Designing a nanobody against a DUF1722 protein

A tryptophan on a helix, surrounded by charged side chains, marks the site studied here on a DUF1722 domain-containing protein from Bacillales. All structures and binding effects below are computed estimates that only experiments could confirm.

The target sequence: MDQKKTEILWREEKYNVMFHSQNYYNKIRQTMKNKAAYEEISALIEQALNLTPTEGSMRNACQHMWGYFKKVATEEEKKQYEQLIQTSSFSELLTFLRQLAEKYGVTYLLESRVLER

The starting nanobody: DVQLVESGGGLVQPGGSLRLSCAASGFTFSDSAMGWFRQAPGKEREFIGAIDEDTSLGFYAISEKGRFTISRDNSKNTLYLQMNSLRPEDTAVYYCAKLEYVGGTSPKGADYWGQGTLVTVSS

Residues are numbered sequentially along each chain, without an antibody scheme. At the start, the binder's CDR2 loop pairs D52 and D54 with target K14, while D54 also reaches target R29 and the tryptophan, W10. In CDR3, binder Y101 rests against target G67 and Y68. Each round makes substitutions in the binder, starting from the best design so far and compared with it.

1. What happens with T55->S and Y101->E? Predicted affinity decreases, and the starting design stays. Binder T55 lay against target E7, and the Y101 ring covered target G67 and Y68. Serine removes a methyl group and glutamate replaces a broad ring with a charge, so lost packing is a plausible cause. The variant cannot be placed reliably on the target, which leaves its contacts unknown.

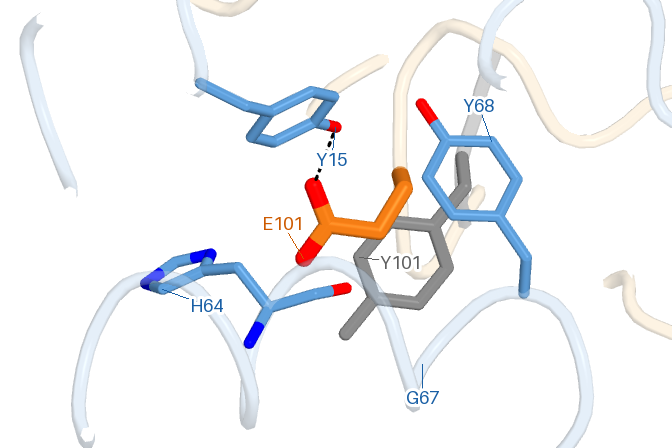
Y101->E is shown with the old side chain in gray, the new one in orange, and target Y15, H64, G67 and Y68 in blue. These views use one predicted model apiece and draw its polar contacts as dashes; a bond that most other predictions lack is treated as absent in the text.

2. How does the binder fare with M34->V, L57->I and Y101->R? It comes out ahead in the prediction, and all three substitutions carry forward. Binder I57 keeps leucine's contacts with target K4, E7 and I8 and adds R11, perhaps because its branching suits this helix. Elsewhere, binder Y60, I62 and K108 gain contacts with target T107, G105 and K71, respectively. Binder residue 34 has no stable contact in either form, and R101 gives up the ring's packing to sit near the like charge of target R29. A successful combination can therefore include a doubtful member.

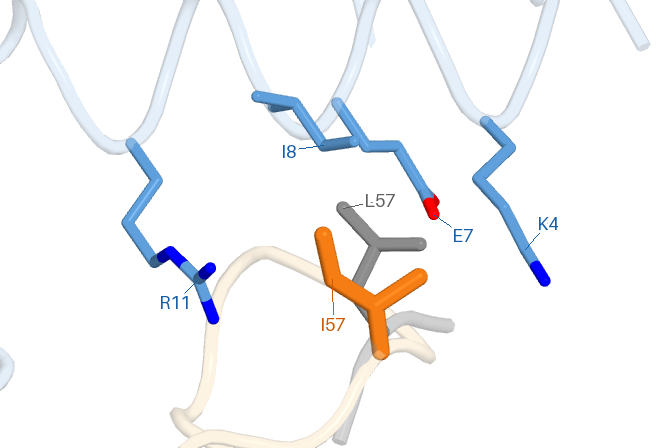
L57->I is shown beside target K4, E7, I8 and R11.

3. What does L99->G do alone? Computed binding goes up, and glycine is kept. Neither residue holds a lasting contact with the target, so the effect is probably indirect, with glycine letting CDR3 settle differently. Binder R101 gains a hydrogen bond to the backbone of target H64, while binder E100 loses its salt bridge to target K71.

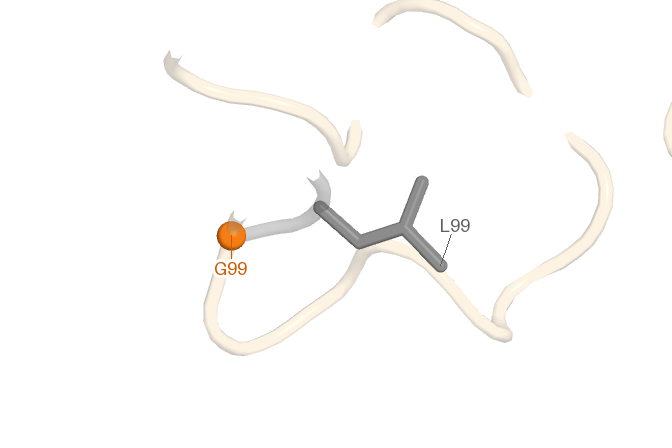
L99->G is shown with no target residue close enough to draw.

4. Where do D54->Y, I57->D and G103->I lead? The variant is far inferior by the score and is dropped. Binder D54 had bridged to target K14 and R29 and hydrogen-bonded to W10, whereas binder G103 only grazed the target. No dependable pose emerges, but chemistry suggests explanations: tyrosine cannot form those salt bridges, and aspartate at binder position 57 would bring negative charge toward target E7.

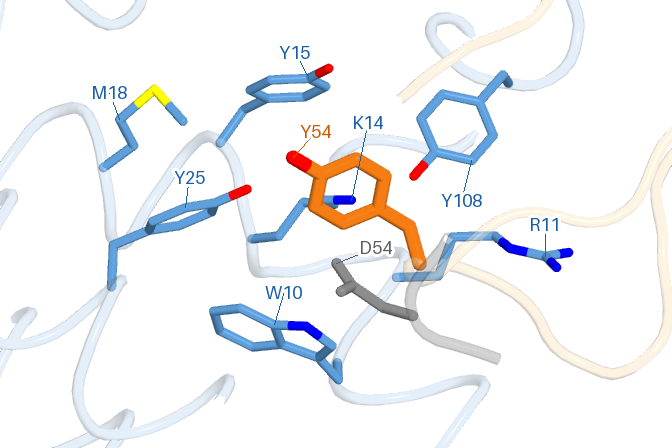
D54->Y is laid onto the earlier design's pose, among target residues including W10, K14, Y25 and Y108.

5. What follows from F29->V with R101->Y? Predicted affinity increases, making this the best design so far. Binder Y101 makes the contacts that arginine had by now acquired, a hydrogen bond to the backbone of target H64 and packing against G67 and Y68. A rigid ring may fill that role more readily than a flexible, charged chain. Binder S56 also gains a hydrogen bond to target E7. Binder residue 29 makes no steady contact, but an indirect contribution cannot be excluded.

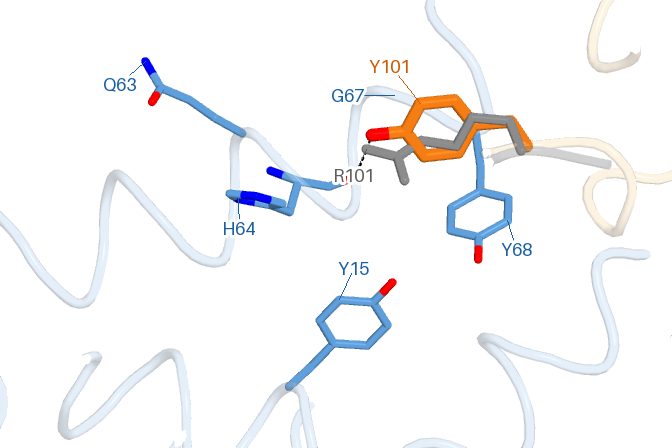
R101->Y is shown near target Y15, Q63, H64, G67 and Y68.

6. How do V34->M, T55->S and T105->V turn out? Computed binding goes down sharply, so none is kept. Binder T105 had hydrogen-bonded to the backbone of target Y104, and valine has a similar shape without the hydroxyl. Serine may also offer target E7 less surface than binder T55 did, while binder V34 had no regular contact to lose. The modelled placement is too uncertain to check these ideas.

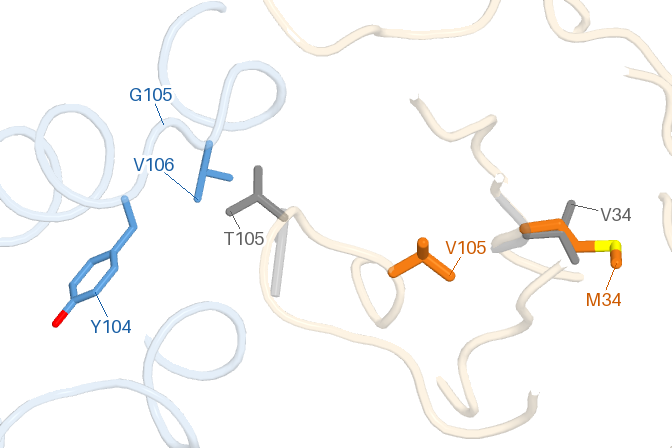
T105->V and V34->M are laid onto the earlier design's pose, with target Y104, G105 and V106.

7. What is the effect of F59->Y, S106->P and D111->E? The design comes out far behind in the prediction and is set aside. Binder Y59 still lies against target Y108, binder P106 presses closer to target V72, and binder E111 loses a faint contact with target K71. Elsewhere, binder E53 loses a salt bridge to target K14, and binder Y101 loses its bond to target H64. Binder T105 now bonds to target Y104 through its own backbone, which suggests that CDR3 has shifted, possibly because of the proline.

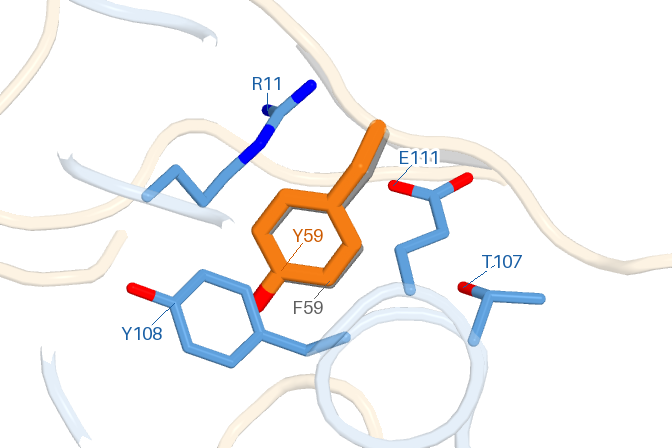
F59->Y is shown with target R11, T107, Y108 and E111.

8. What about D52->E, D54->G and T55->R? Predicted affinity decreases greatly, and the best design so far stands. Binder E52 keeps its hold on target Y108 and gains a salt bridge to K14, while binder R55 still meets target E7. Glycine, however, gives up the links from binder D54 to target W10, K14 and R29, and binder E53 loses K14 too. A longer acid nearby apparently cannot make up for these losses.

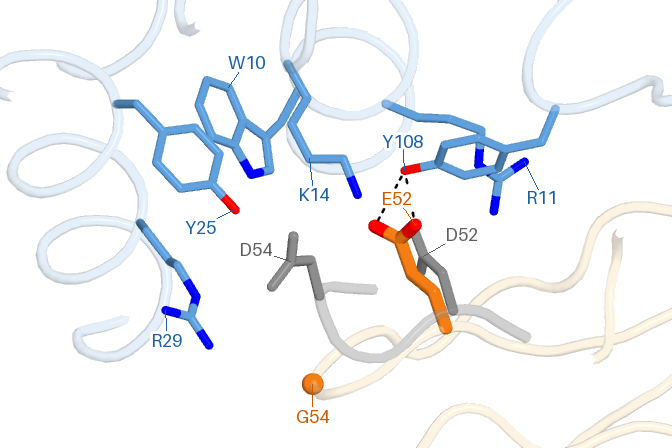
D52->E and D54->G are shown among target W10, R11, K14, Y25, R29 and Y108.

9. How does the pair T55->Y and S56->N compare? It is much inferior by the score and goes no further. Binder N56 preserves serine's hydrogen bonds to target E7, and binder Y55 spreads across target E7, W10, R11 and Y108. Yet binder D52 loses packing with target Y108, binder E53 its bridge to target K14, and binder D54 its hydrogen bond to target W10. The large ring may win its contacts by displacing its neighbors.

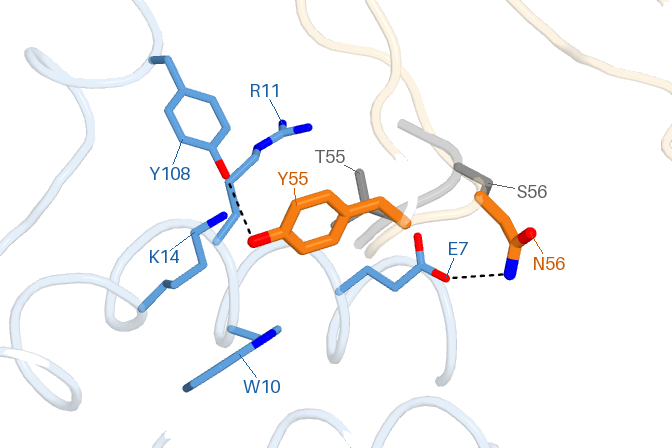
T55->Y and S56->N are shown beside target E7, W10, R11, K14 and Y108.

10. What comes of I57->V with Y101->E? Computed binding goes down by a large margin, and both are discarded. Binder V57 retains target K4, I8 and the backbone hydrogen bond to R11, but no longer reaches E7. Binder E101 keeps none of tyrosine's contacts with target H64, G67 and Y68. Both loops lose contact, so either substitution could contribute.

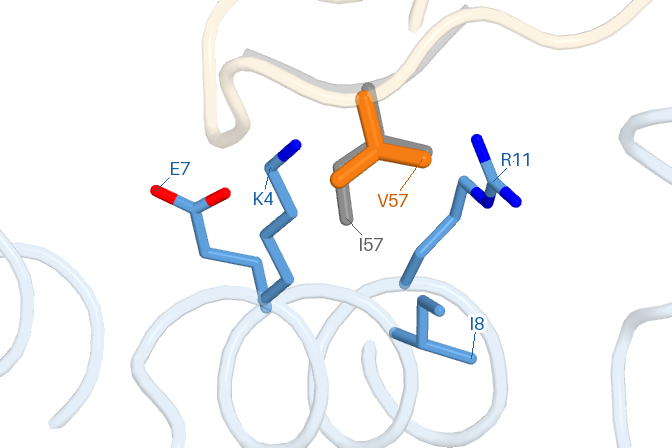
I57->V is shown next to target K4, E7, I8 and R11.

11. How does the design respond to D52->Y and Y101->V? It falls far behind in the prediction and is not retained. Binder D52 had hydrogen-bonded to target Y108 and nestled against it, where tyrosine may be too bulky. Valine is short and lacks a polar group to replace the bond from binder Y101 to target H64. Both explanations are tentative because the variant has no trustworthy pose.

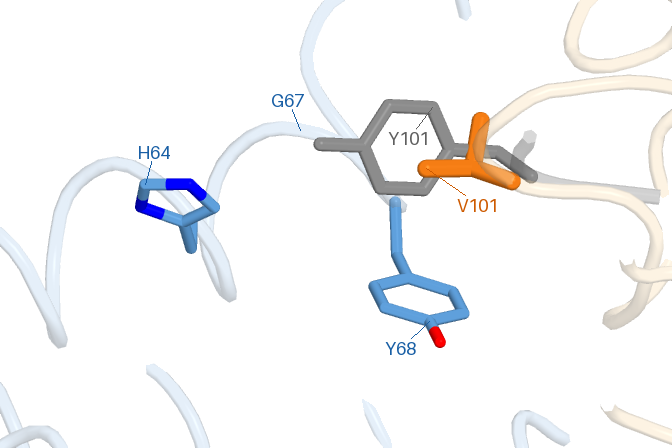
Y101->V is shown with target H64, G67 and Y68.

12. What do S56->D and F59->W bring? Predicted affinity decreases, so neither is adopted. Binder W59 leans on target Y108 as phenylalanine did. Binder D56 gains a salt bridge to target K35, but trades serine's side-chain hydrogen bond to target E7 for a close approach of like charges. That repulsion may unsettle CDR2, where binder D54 rearranges its contacts around target W10 and binder E53 loses target K14.

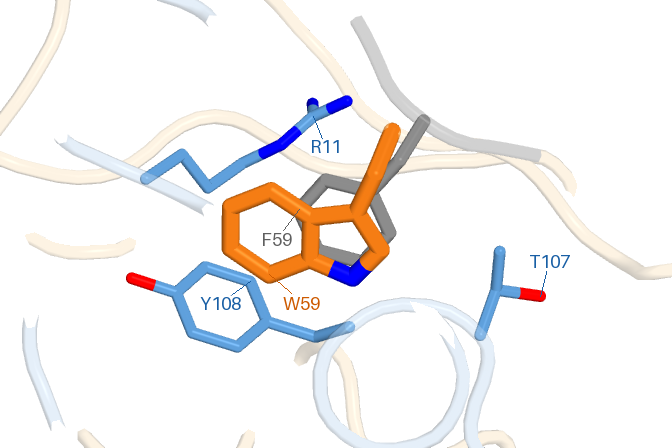
F59->W is shown near target R11, T107 and Y108.

13. What does E100->D do on its own? Computed binding goes down steeply, and glutamate stays. Binder E100 only brushed target Y68, and aspartate has no stable contact, so direct contacts do not explain the size of the effect. The shorter acid may alter how the binder sits, since binder Y101 loses its bond to target H64 and binder E53 its bridge to target K14.

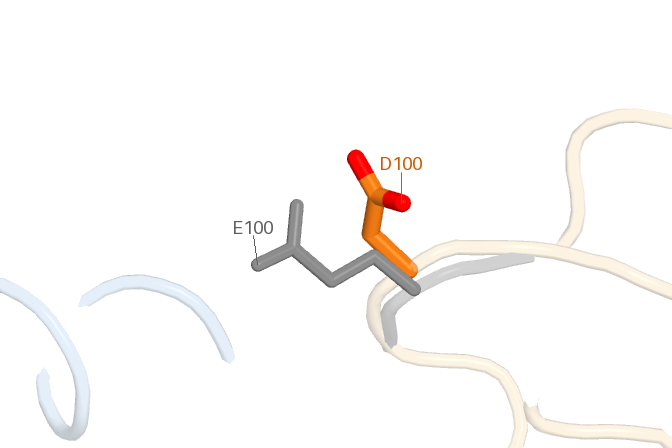
E100->D is shown with no target residue within drawing distance.

14. How do I57->E, G104->I and T105->W perform together? The result is far inferior by the score and is left behind. Binder W105 finds broad packing on target Y68, V72, Y104 and V106, while binder I104 loses glycine's light contacts. Binder E57 still lies along the helix but puts its charge beside target E7. That repulsion, with binder Y101 losing target H64 and G67, may outweigh whatever tryptophan adds.

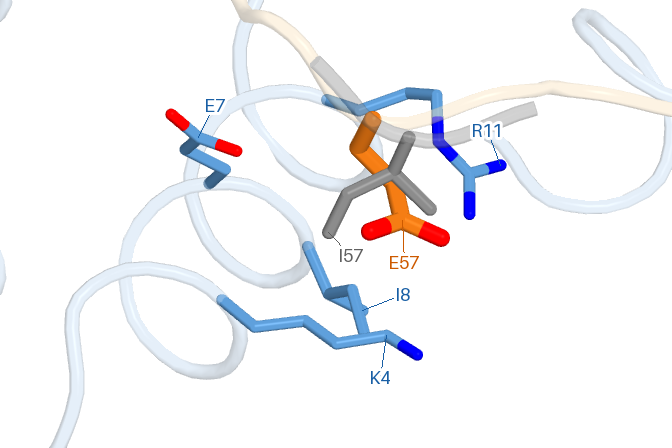
I57->E is shown alongside target K4, E7, I8 and R11.

15. What results from D52->G and T55->G? A large decrease in predicted affinity leaves the best design so far unchanged. The substitutions remove the side chains that met target Y108 and E7, respectively, and the variant has no well-defined position on the target. Besides losing those contacts, the glycines may make CDR2 too flexible.

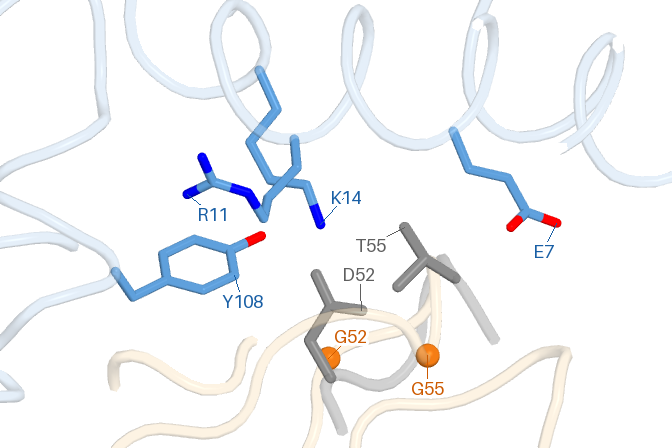
D52->G and T55->G are shown with target E7, R11, K14 and Y108.

16. Where do I57->L, Y101->G and G104->I leave the design? It comes out far behind in the prediction and is rejected. Binder L57 touches target E7, I8 and R11 but loses K4 and the backbone hydrogen bond to R11. Neither binder G101 nor I104 holds on to the target. Loss of the tyrosine's contacts is a plausible cause, as in round 10, although neither round isolates it.

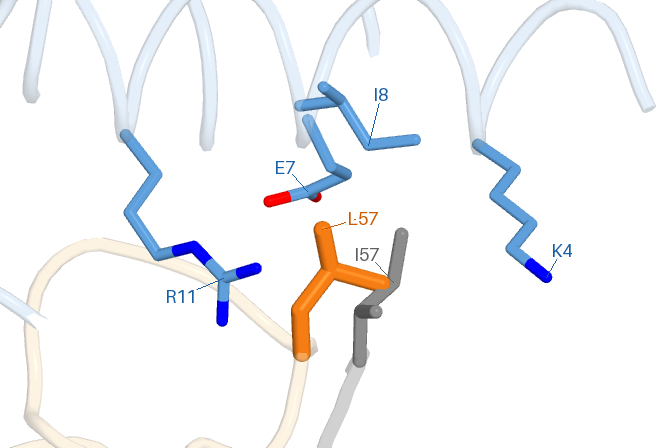
I57->L is shown against target K4, E7, I8 and R11.

The overall best design comes from round 5, with predicted affinity far above that of the start. It carries F29->V, M34->V, L57->I and L99->G, and position 101 has returned to tyrosine.

Its sequence: DVQLVESGGGLVQPGGSLRLSCAASGFTVSDSAVGWFRQAPGKEREFIGAIDEDTSIGFYAISEKGRFTISRDNSKNTLYLQMNSLRPEDTAVYYCAKGEYVGGTSPKGADYWGQGTLVTVSS

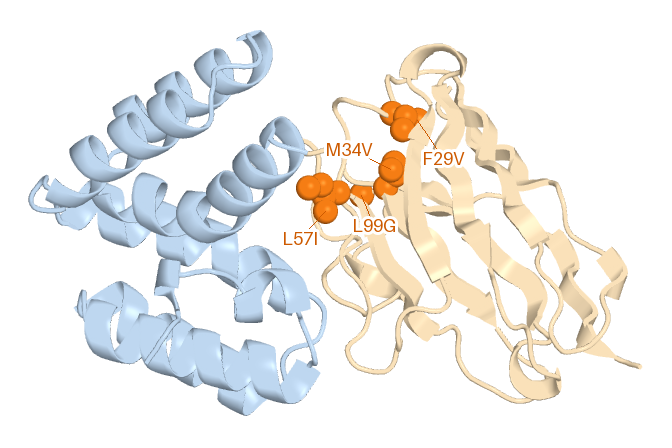
The whole final complex shows the target in pale blue, the binder in pale orange, and side chains that differ from the start as orange spheres.

Against this target, the predictions favor a CDR2 with an acidic stretch: binder D52 at target Y108, binder E53 at target K14, and binder D54 among target W10, K14 and R29. Next come the binder's small polar T55 and S56 facing target E7, and its branched, nonpolar I57 along target K4, E7 and I8. The aromatic binder F59 meets target Y108, while framework residues Y60 and I62 add support at target T107.

In CDR3, the predictions favor glycine at 99 and glutamate over aspartate at 100, the only preferences tested singly, and both appear to act indirectly. They also favor designs with binder Y101 over target H64, G67 and Y68, a hydroxyl on binder T105 for the backbone of target Y104, and binder K108 against target K71 and V72. The changes to avoid, judging from combined substitutions, are acids beside target E7, glycine or bulky rings at binder positions 52, 54 and 55, and small or acidic residues at 101. Added contacts tend to fare poorly in the prediction when they come at the cost of the existing polar links to target K14 and H64.